# Fitting a nanobody to a bacterial ABM domain-containing protein

This site on a bacterial ABM domain-containing protein posed a mixed chemical problem: a binder had to cover a surface rich in methionine and proline while accommodating the charged side chains and backbone groups among them.

Target sequence: MNMTTLLYAEIRLKADMKDEFLDLVNSPEGFPITKSKPGFISAETAISTDESGQNTFHLWEKWEKMEDFENYMQDPNRNPECEFMQKWGSTMDGPPKMIFPELLDL

Starting nanobody: QVQLVESGGGVVQAGGSLRLSCAASGSNFRIITMAWYRQAPGNVRRLVAAILIINGFANYEDSVRGRFTISRDNAENTVSLQMNSLKPEDTAIYYCNVYVYNEDTPAALDSWGQGTQVTVSS

A model of the two together, with the target as the first chain:
């Protein structure tokens, strides 16, 4: 039985870093790489802003299976030492939250 | 279920260093994220650092960035927190947390260590 893998990620952003964060996501090393990977199905993205003005990026991704997501995370552009990942990480306010909830058919 | 063993806490002078360790054991799970939280006296538990196990991507709460380093050893299912340039403000109980995934039972599990005390004296 193959089960679709659902990922949720929540990334708090540093003050004044929303535009830089989104530019990196839209760059050739960002979402274009994600969308090109075998097994990628879809993504939904959103920004929320709290009372203090802090922005949080929300991401829901669907993958055909967990192995496909794991293979994607091994791309050289997702190596923690690469320039893209260091720049992208510098826009974040603290560690991101990443979970794999059960996908429901309701 | 996942069992966590934390070690490495203690008392250290300001400016000193400590290395915390958290080893995860158990069966039939994939570790997704390992993290360190801390709880200072009279405060809530706060996230300090986290690492994504699959690729080693780590990020930190700003107050510890540049002083603390989280690292992984996937062969032993362990993570460490190297804490340098310690300040009295770093005094807290430090907790290891893991988030796990099992494809056979897709409900996720949070597991917590019992905590290890870190005390930084001036």
């Amino acid at each position: 039985m193959n089960m679709t893998t659902l990922l949720y990620a929540e990334i708090r952003l540093k003050a004044d870093m929303k535009d830089e964060f989104l530019d990196l996501v839209n760059s050739p090393e960002g979402f274009p790489i994600t969308k090109s990977k075998p097994g990628f199905i879809s993504a939904e993205t959103a920004i929320s802003t709290d009372e203090s003005g802090q922005n949080t990026f929300h991401l829901w991704e669907k993958w055909e299976k967990m192995e496909d997501f794991e293979n994607y995370m091994q791309d050289p552009n997702r190596n923690p030492e690469c320039e893209f990942m260091q720049k992208w990480g510098s826009t974040m306010d603290g560690p991101p939250k990443m979970i794999f909830p059960e996908l429901l058919d309701l | 279920q996942v069992q966590l063993v934390e070690s490495g806490g203690g008392v250290v002078q300001a400016g000193g260093s400590l290395r915390l360790s958290c080893a995860a054991s158990g069966s039939n799970f994939r570790i997704i994220t390992m993290a360190w939280y801390r709880q200072a006296p009279g405060n809530v538990r706060r996230l300090v650092a986290a690492i994504l196990i699959i690729n080693g991507f780590a990020n930190y709460e700003d107050s510890v960035r540049g002083r603390f380093t989280i690292s992984r050893d996937n062969a032993e299912n362990t993570v460490s927190l190297q804490m340098n340039s310690l300040k009295p403000e770093d005094t807290a109980i430090y907790y290891c947390n893991v988030y796990v995934y099992n494809e056979d039972t897709p409900a996720a599990l949070d597991s917590w260590g019992q905590g290890t005390q870190v005390t930084v004296s001036s």

All structures and binding effects described here came from computational prediction, and none was measured at the bench. Numbering is sequential along each chain, without an antibody scheme, and residues belong to the nanobody unless marked as the target's.

## Candidate 1: Y101L

Y101 in CDR3 rested against target M66 and F100. With Y101L, predicted binding stayed about where it was. Leucine kept only the methionine contact, suggesting that the ring was dispensable. The starting design remained the running best.

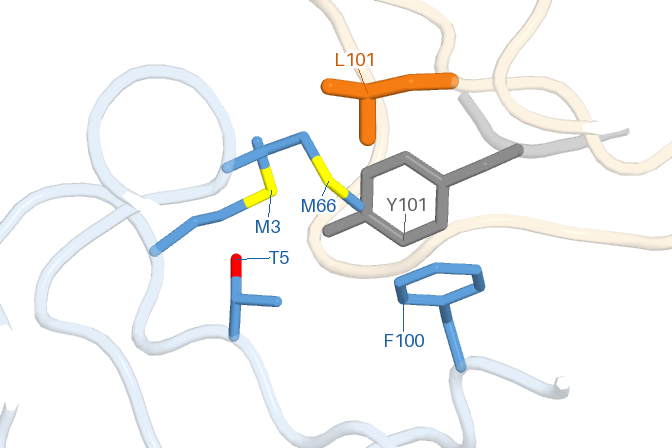
Y101L beside target M66 and F100, with the old side chain gray, the new one orange and target residues blue. Each close-up shows one of several predicted models, with close polar atoms joined by dashes; the text goes by what most predictions agree on, which may be fewer bonds.

## Candidate 2: A50F, N55T and E103W

In CDR2, A50 touched target P95 and N55 hydrogen-bonded to the backbone of target R78; E103 in CDR3 grazed target M3 and M66. After these substitutions, the complex was predicted to form far less readily. No reliable pose emerged, leaving the cause unresolved.

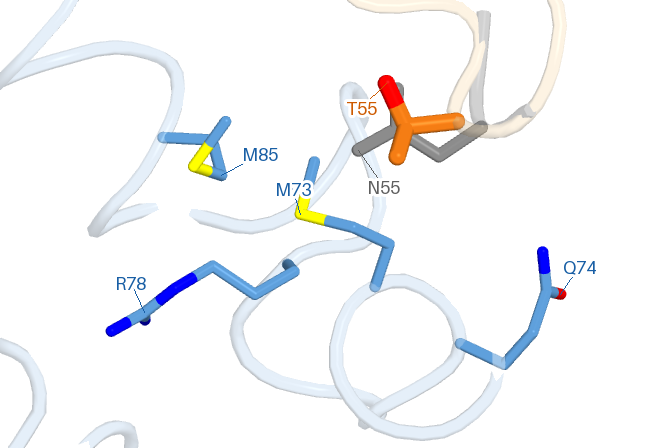
N55T overlaid on the earlier pose, near target M73 and R78.

## Candidate 3: P106G

P106 in CDR3 lay against target E102. Modelled engagement by the P106G variant persisted essentially unchanged. Glycine only brushed that residue, so the proline contact probably contributed little. The substitution was not kept.

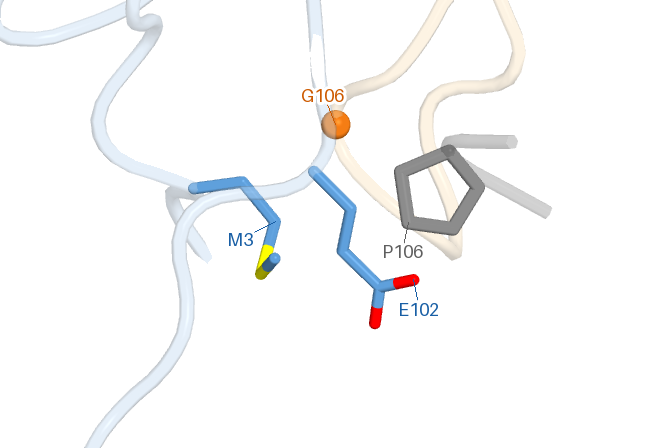
P106G near target M3 and E102.

## Candidate 4: L52I, Y99F and Y101L

L52 in CDR2 touched target M98, and Y101 met target M66 and F100. Y99 in CDR3 contacted target I99 and F100, hydrogen-bonding to the latter's backbone. With all three substitutions, predicted binding got better, and this became the running best.

I52 reached target M73 as well as M98, F99 kept its packing without the hydrogen bond, and L101 retained target M66. Better nonpolar fit may explain the gain, though no single substitution could be credited.

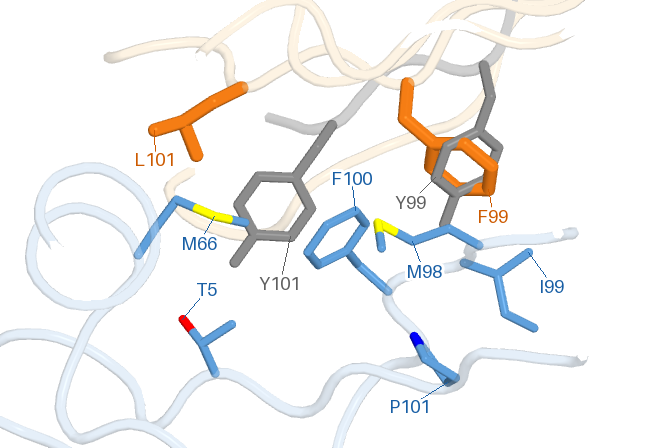
Y99F and Y101L near target M66, I99 and F100.

## Candidate 5: I32M

I32 in CDR1 leaned on target F100. After I32M, the complex was expected to form less readily. Methionine added target M66, while framework L47 lost target K97. The contacts gave no clear explanation, although ordering a more flexible chain may have carried a cost.

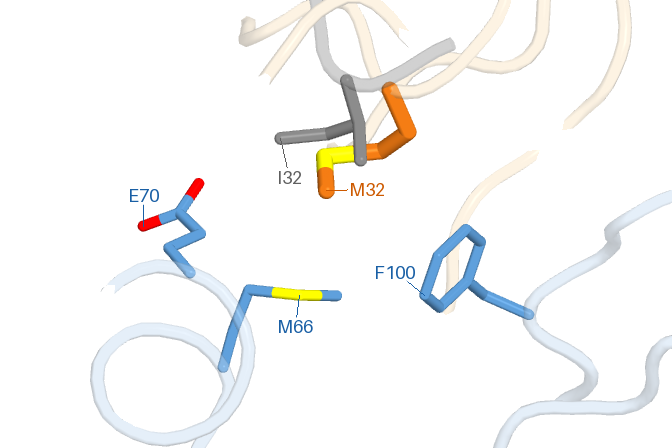
I32M among target M66, E70 and F100.

## Candidate 6: R30A and N55G

R30 in CDR1 formed a salt bridge with target E70, while N55 touched target M73 and bonded to the target R78 backbone. Predicted engagement by this variant waned sharply. It had no dependable pose, and losing either polar side chain could have been responsible.

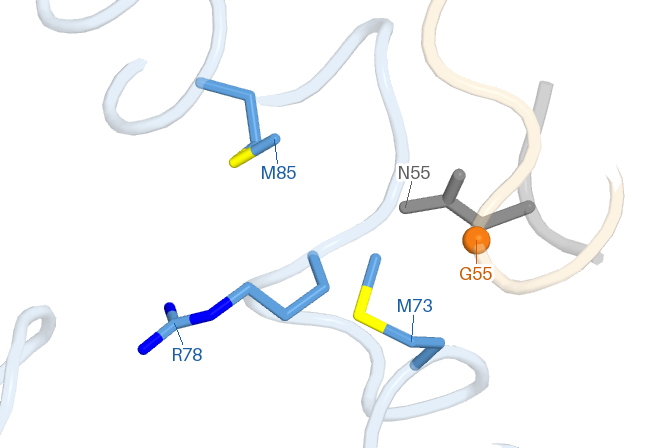
N55G overlaid on the earlier pose, near target M73 and R78.

## Candidate 7: G56I and F99W

G56 in CDR2 skimmed target P80, and F99 sat against target I99 and F100. For this pair, predicted binding got much worse. I56 gained no packing, W99 lost target F100, and I52 lost target M73. Either larger side chain may have disturbed the fit.

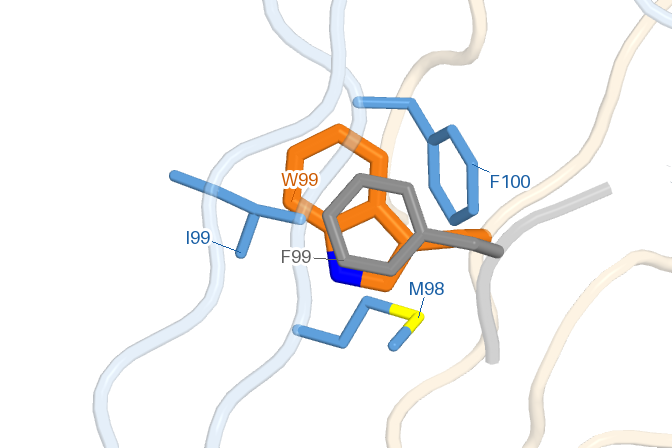
F99W beside target M98, I99 and F100.

## Candidate 8: I32L and F57P

I32 touched target F100, while F57 in CDR2 nestled among target M85, G89, M92 and P96. With these substitutions, the complex was predicted to form far less readily. The binder could not be placed reliably. Proline plausibly removed aromatic packing and strained the backbone, but its effect was not isolated.

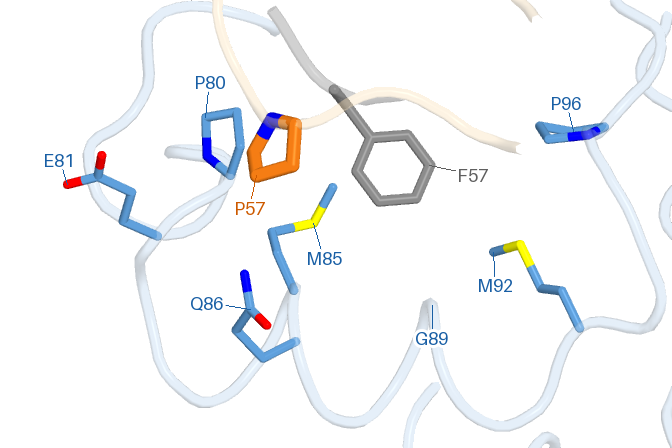
F57P overlaid on the earlier pose, among target M85, G89, M92 and P96.

## Candidate 9: N55K

N55 lay against target M73 and hydrogen-bonded to the backbone of target R78. Modelled engagement by the N55K variant fell steeply, and no trustworthy pose remained. This lone substitution suggested that a short, neutral amide suited the target loop in a way that long, charged lysine could not.

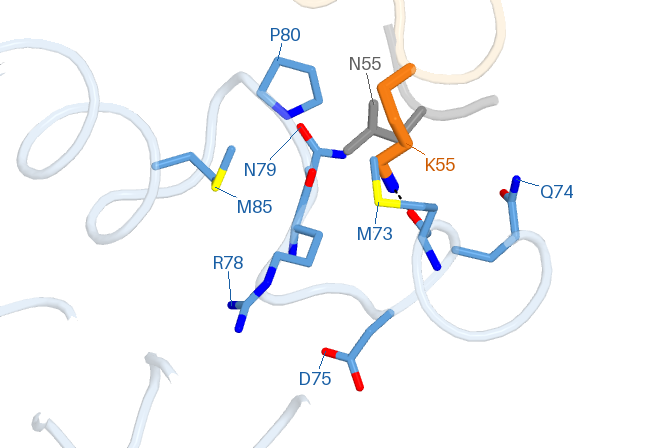
N55K near target M73, R78 and P80.

## Candidate 10: I54L, N59T and P106V

In CDR2, I54 touched target E70, M73 and Q74, while N59 bonded to the target G89 backbone and contacted target G94 and P95. P106 met target M3. For this combination, computed binding got far worse.

L54 added target F69 and a backbone hydrogen bond to target Q74, but T59 lost its predecessor's bond and V106 made no lasting contact. The loss at position 59 may have outweighed the gains.

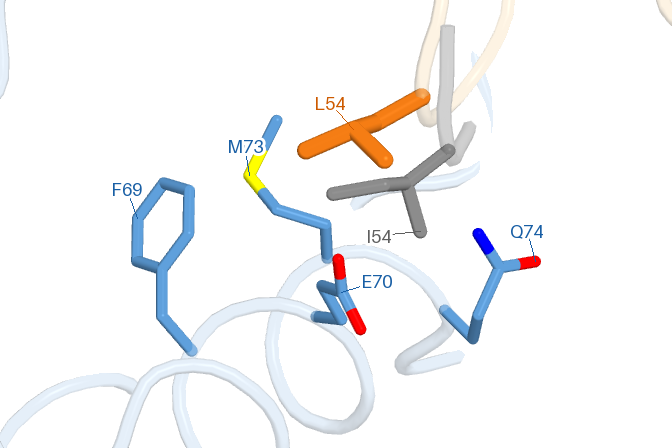
I54L beside target F69, E70, M73 and Q74.

## Candidate 11: F57W

F57 contacted target M85, G89, M92 and P96. After F57W, the complex was predicted to form more readily, and the substitution joined the running best. Tryptophan exchanged target G89 for P80 and kept the other three contacts. Its broader ring probably spanned this methionine and proline patch more fully.

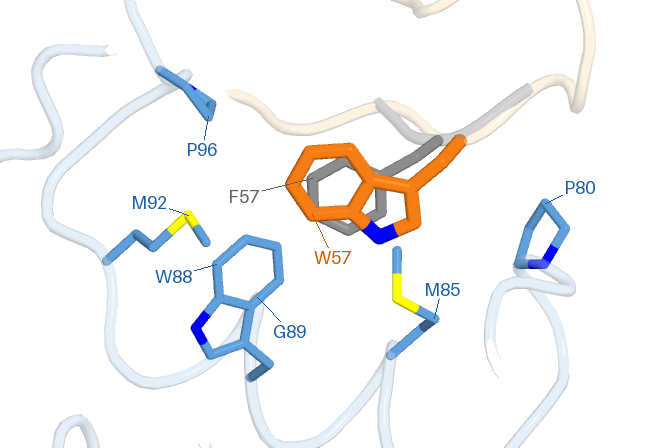
F57W among target P80, M85, M92 and P96.

## Candidate 12: I54V and P106G

I54 rested on the target helix at E70, M73 and Q74, and P106 touched target M3. Predicted engagement by this variant intensified, so both substitutions were carried forward.

V54 gave up target M73 and G106 made only glancing contacts, but I32 gained target E70 and T33 gained target M98. Smaller side chains may have let CDR1 settle closer, though neither substitution was tried alone in this background.

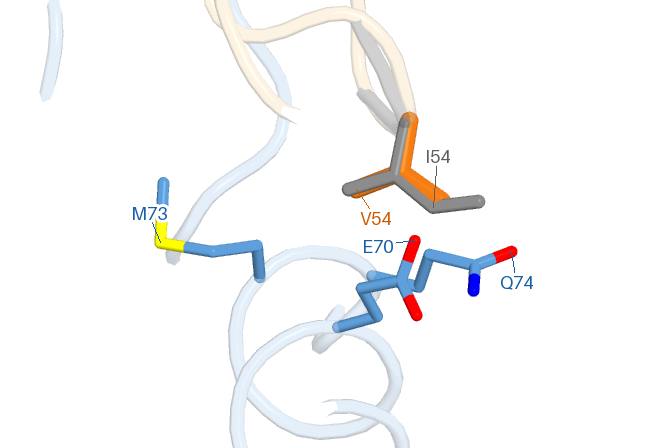
I54V beside target E70, M73 and Q74.

## Candidate 13: R30H, V54K and F99W

R30 paired with target E70, V54 touched target E70 and Q74, and F99 met target I99 and F100. With this set, predicted binding got much worse.

The pose shifted, H30 lost the salt bridge, and K54 scarcely reached the helix. W99 gained target K97 and a bond to the target M98 backbone but again lost target F100. Any of these changes could have contributed.

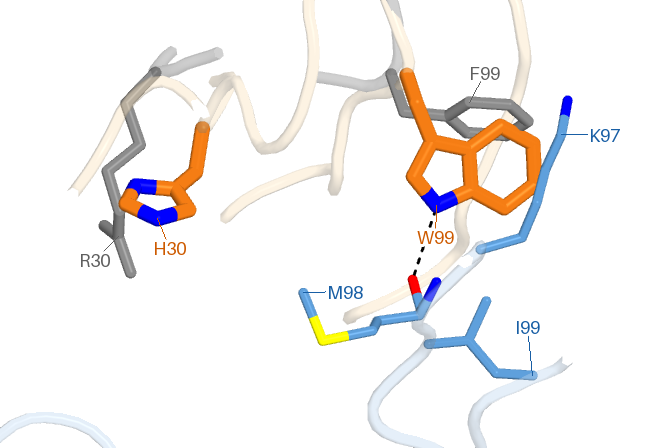
F99W and R30H with target K97, M98 and I99, the old binder overlaid on the new pose.

## Candidate 14: N55Y and A108L

N55 now bonded to the backbones of target M73 and R78, and A108 in CDR3 touched target F100. After both substitutions, the complex was expected to form far less readily. No credible pose was found; tyrosine may have been too bulky for the amide's place, though A108L could also have mattered.

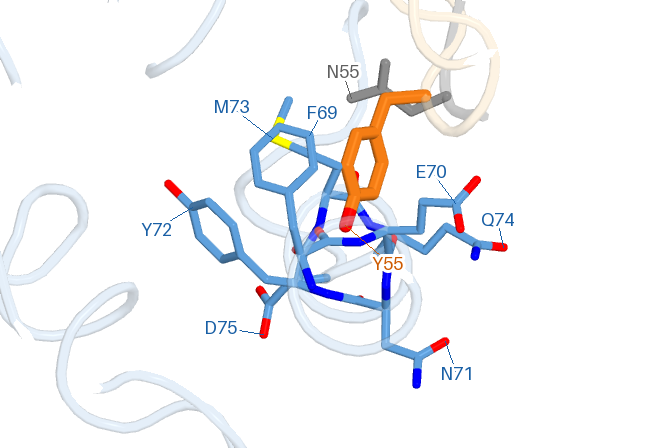
N55Y overlaid on the earlier pose, near target E70, M73 and Q74.

## Candidate 15: N55W, W57Y and A107W

N55 held its two bonds to the target backbone, W57 covered target P80, M85, M92 and P96, and A107 in CDR3 grazed target M3. Modelled engagement by this variant waned severely. As with every replacement of N55, the pose was uncertain, which made that position the leading suspect.

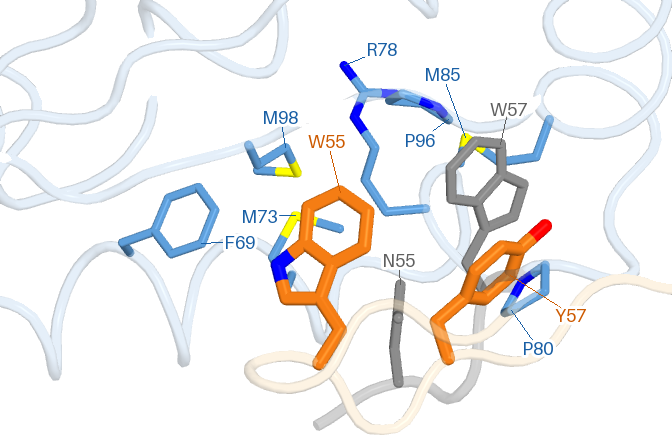
W57Y and N55W near target M73, R78, P80 and M85.

## Candidate 16: I52V

I52 touched target M73 and M98. When it came to I52V, predicted binding stayed roughly level. Valine preserved both contacts, so the extra carbon appeared unnecessary. The running best kept isoleucine.

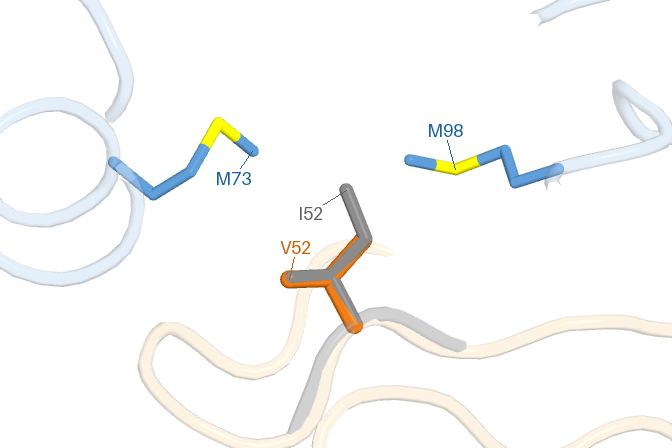
I52V beside target M73 and M98.

## Candidate 17: W57Y and L101F

W57 lay across target P80, M85, M92 and P96, and L101 touched target M66. With these substitutions, the complex was predicted to form about as readily. Y57 kept only target P80 and M85, F101 retained target M66, and N59 lost its hydrogen bond. The contacts did not explain this tolerance, and neither substitution was kept.

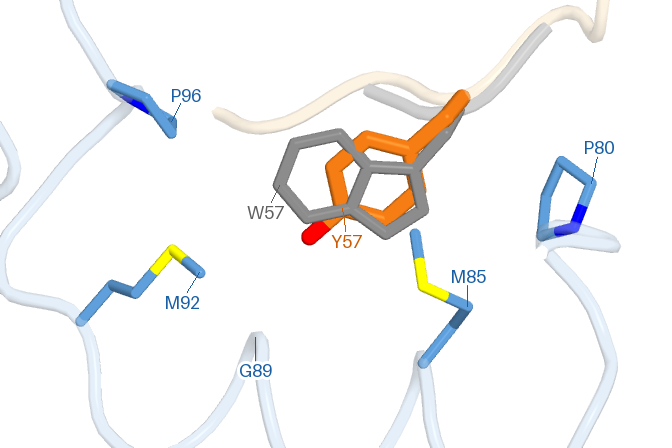
W57Y among target P80, M85, M92 and P96.

## Candidate 18: I32T, T33N and A50L

I32 contacted target M66, E70 and F100, T33 met target M98 and F100, and A50 brushed target P95 and P96. Predicted engagement by this variant waned. T32 kept only target F100, N33 traded packing for a bond to the target M98 backbone, and L50 reached target P96. Reduced nonpolar coverage by CDR1 was a plausible cause.

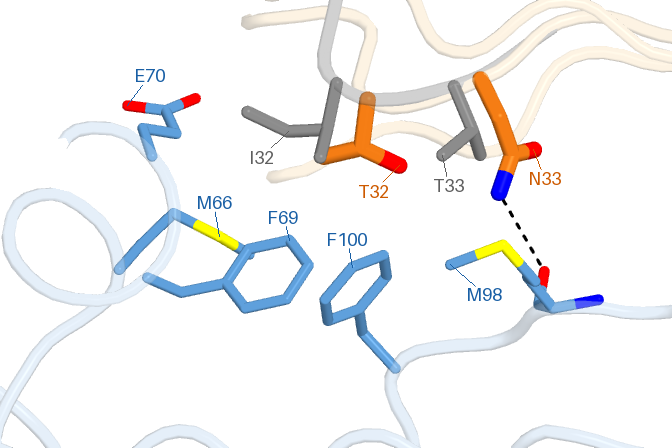
I32T and T33N near target M66, E70, M98 and F100.

## The design and its target

Candidate 12 was the overall best, carrying L52I, I54V, F57W, Y99F, Y101L and P106G. Its modelled interface was confident, and its predicted binding was far better than the starting nanobody's.

Final sequence: QVQLVESGGGVVQAGGSLRLSCAASGSNFRIITMAWYRQAPGNVRRLVAAIIIVNGWANYEDSVRGRFTISRDNAENTVSLQMNSLKPEDTAIYYCNVFVLNEDTGAALDSWGQGTQVTVSS

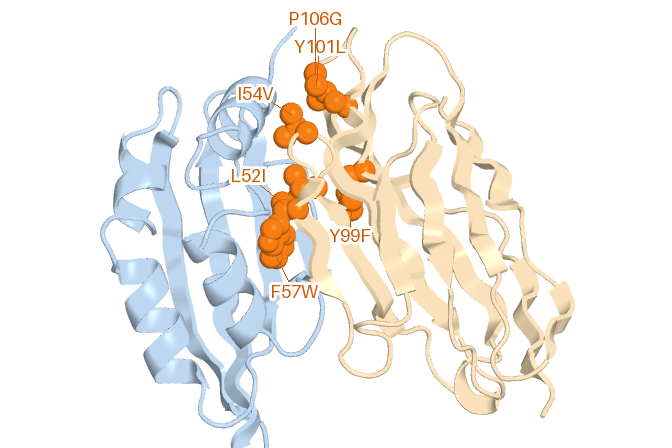
The whole final complex, with the target pale blue, the binder pale orange and side chains differing from the start as orange spheres.

The predictions favored nonpolar packing flanked by hydrogen bonds to the target backbone. In CDR2, that meant asparagine at 55, probably also at 59, and an aromatic ring at 57, where tryptophan outperformed phenylalanine. Compact branched side chains suited 52 and 54, beside target M98 and the E70 to Q74 helix. I32, T33 and F99 gathered around target F100, while R30 supplied a positive partner for target E70. Positions 101 and 106 were more forgiving.

The predictions argued against replacing N55 or putting methionine at 32. Proline at 57, tryptophan at 99, a more polar pair at 32 and 33, and removal of R30 also looked unfavorable, although each was seen only alongside other substitutions.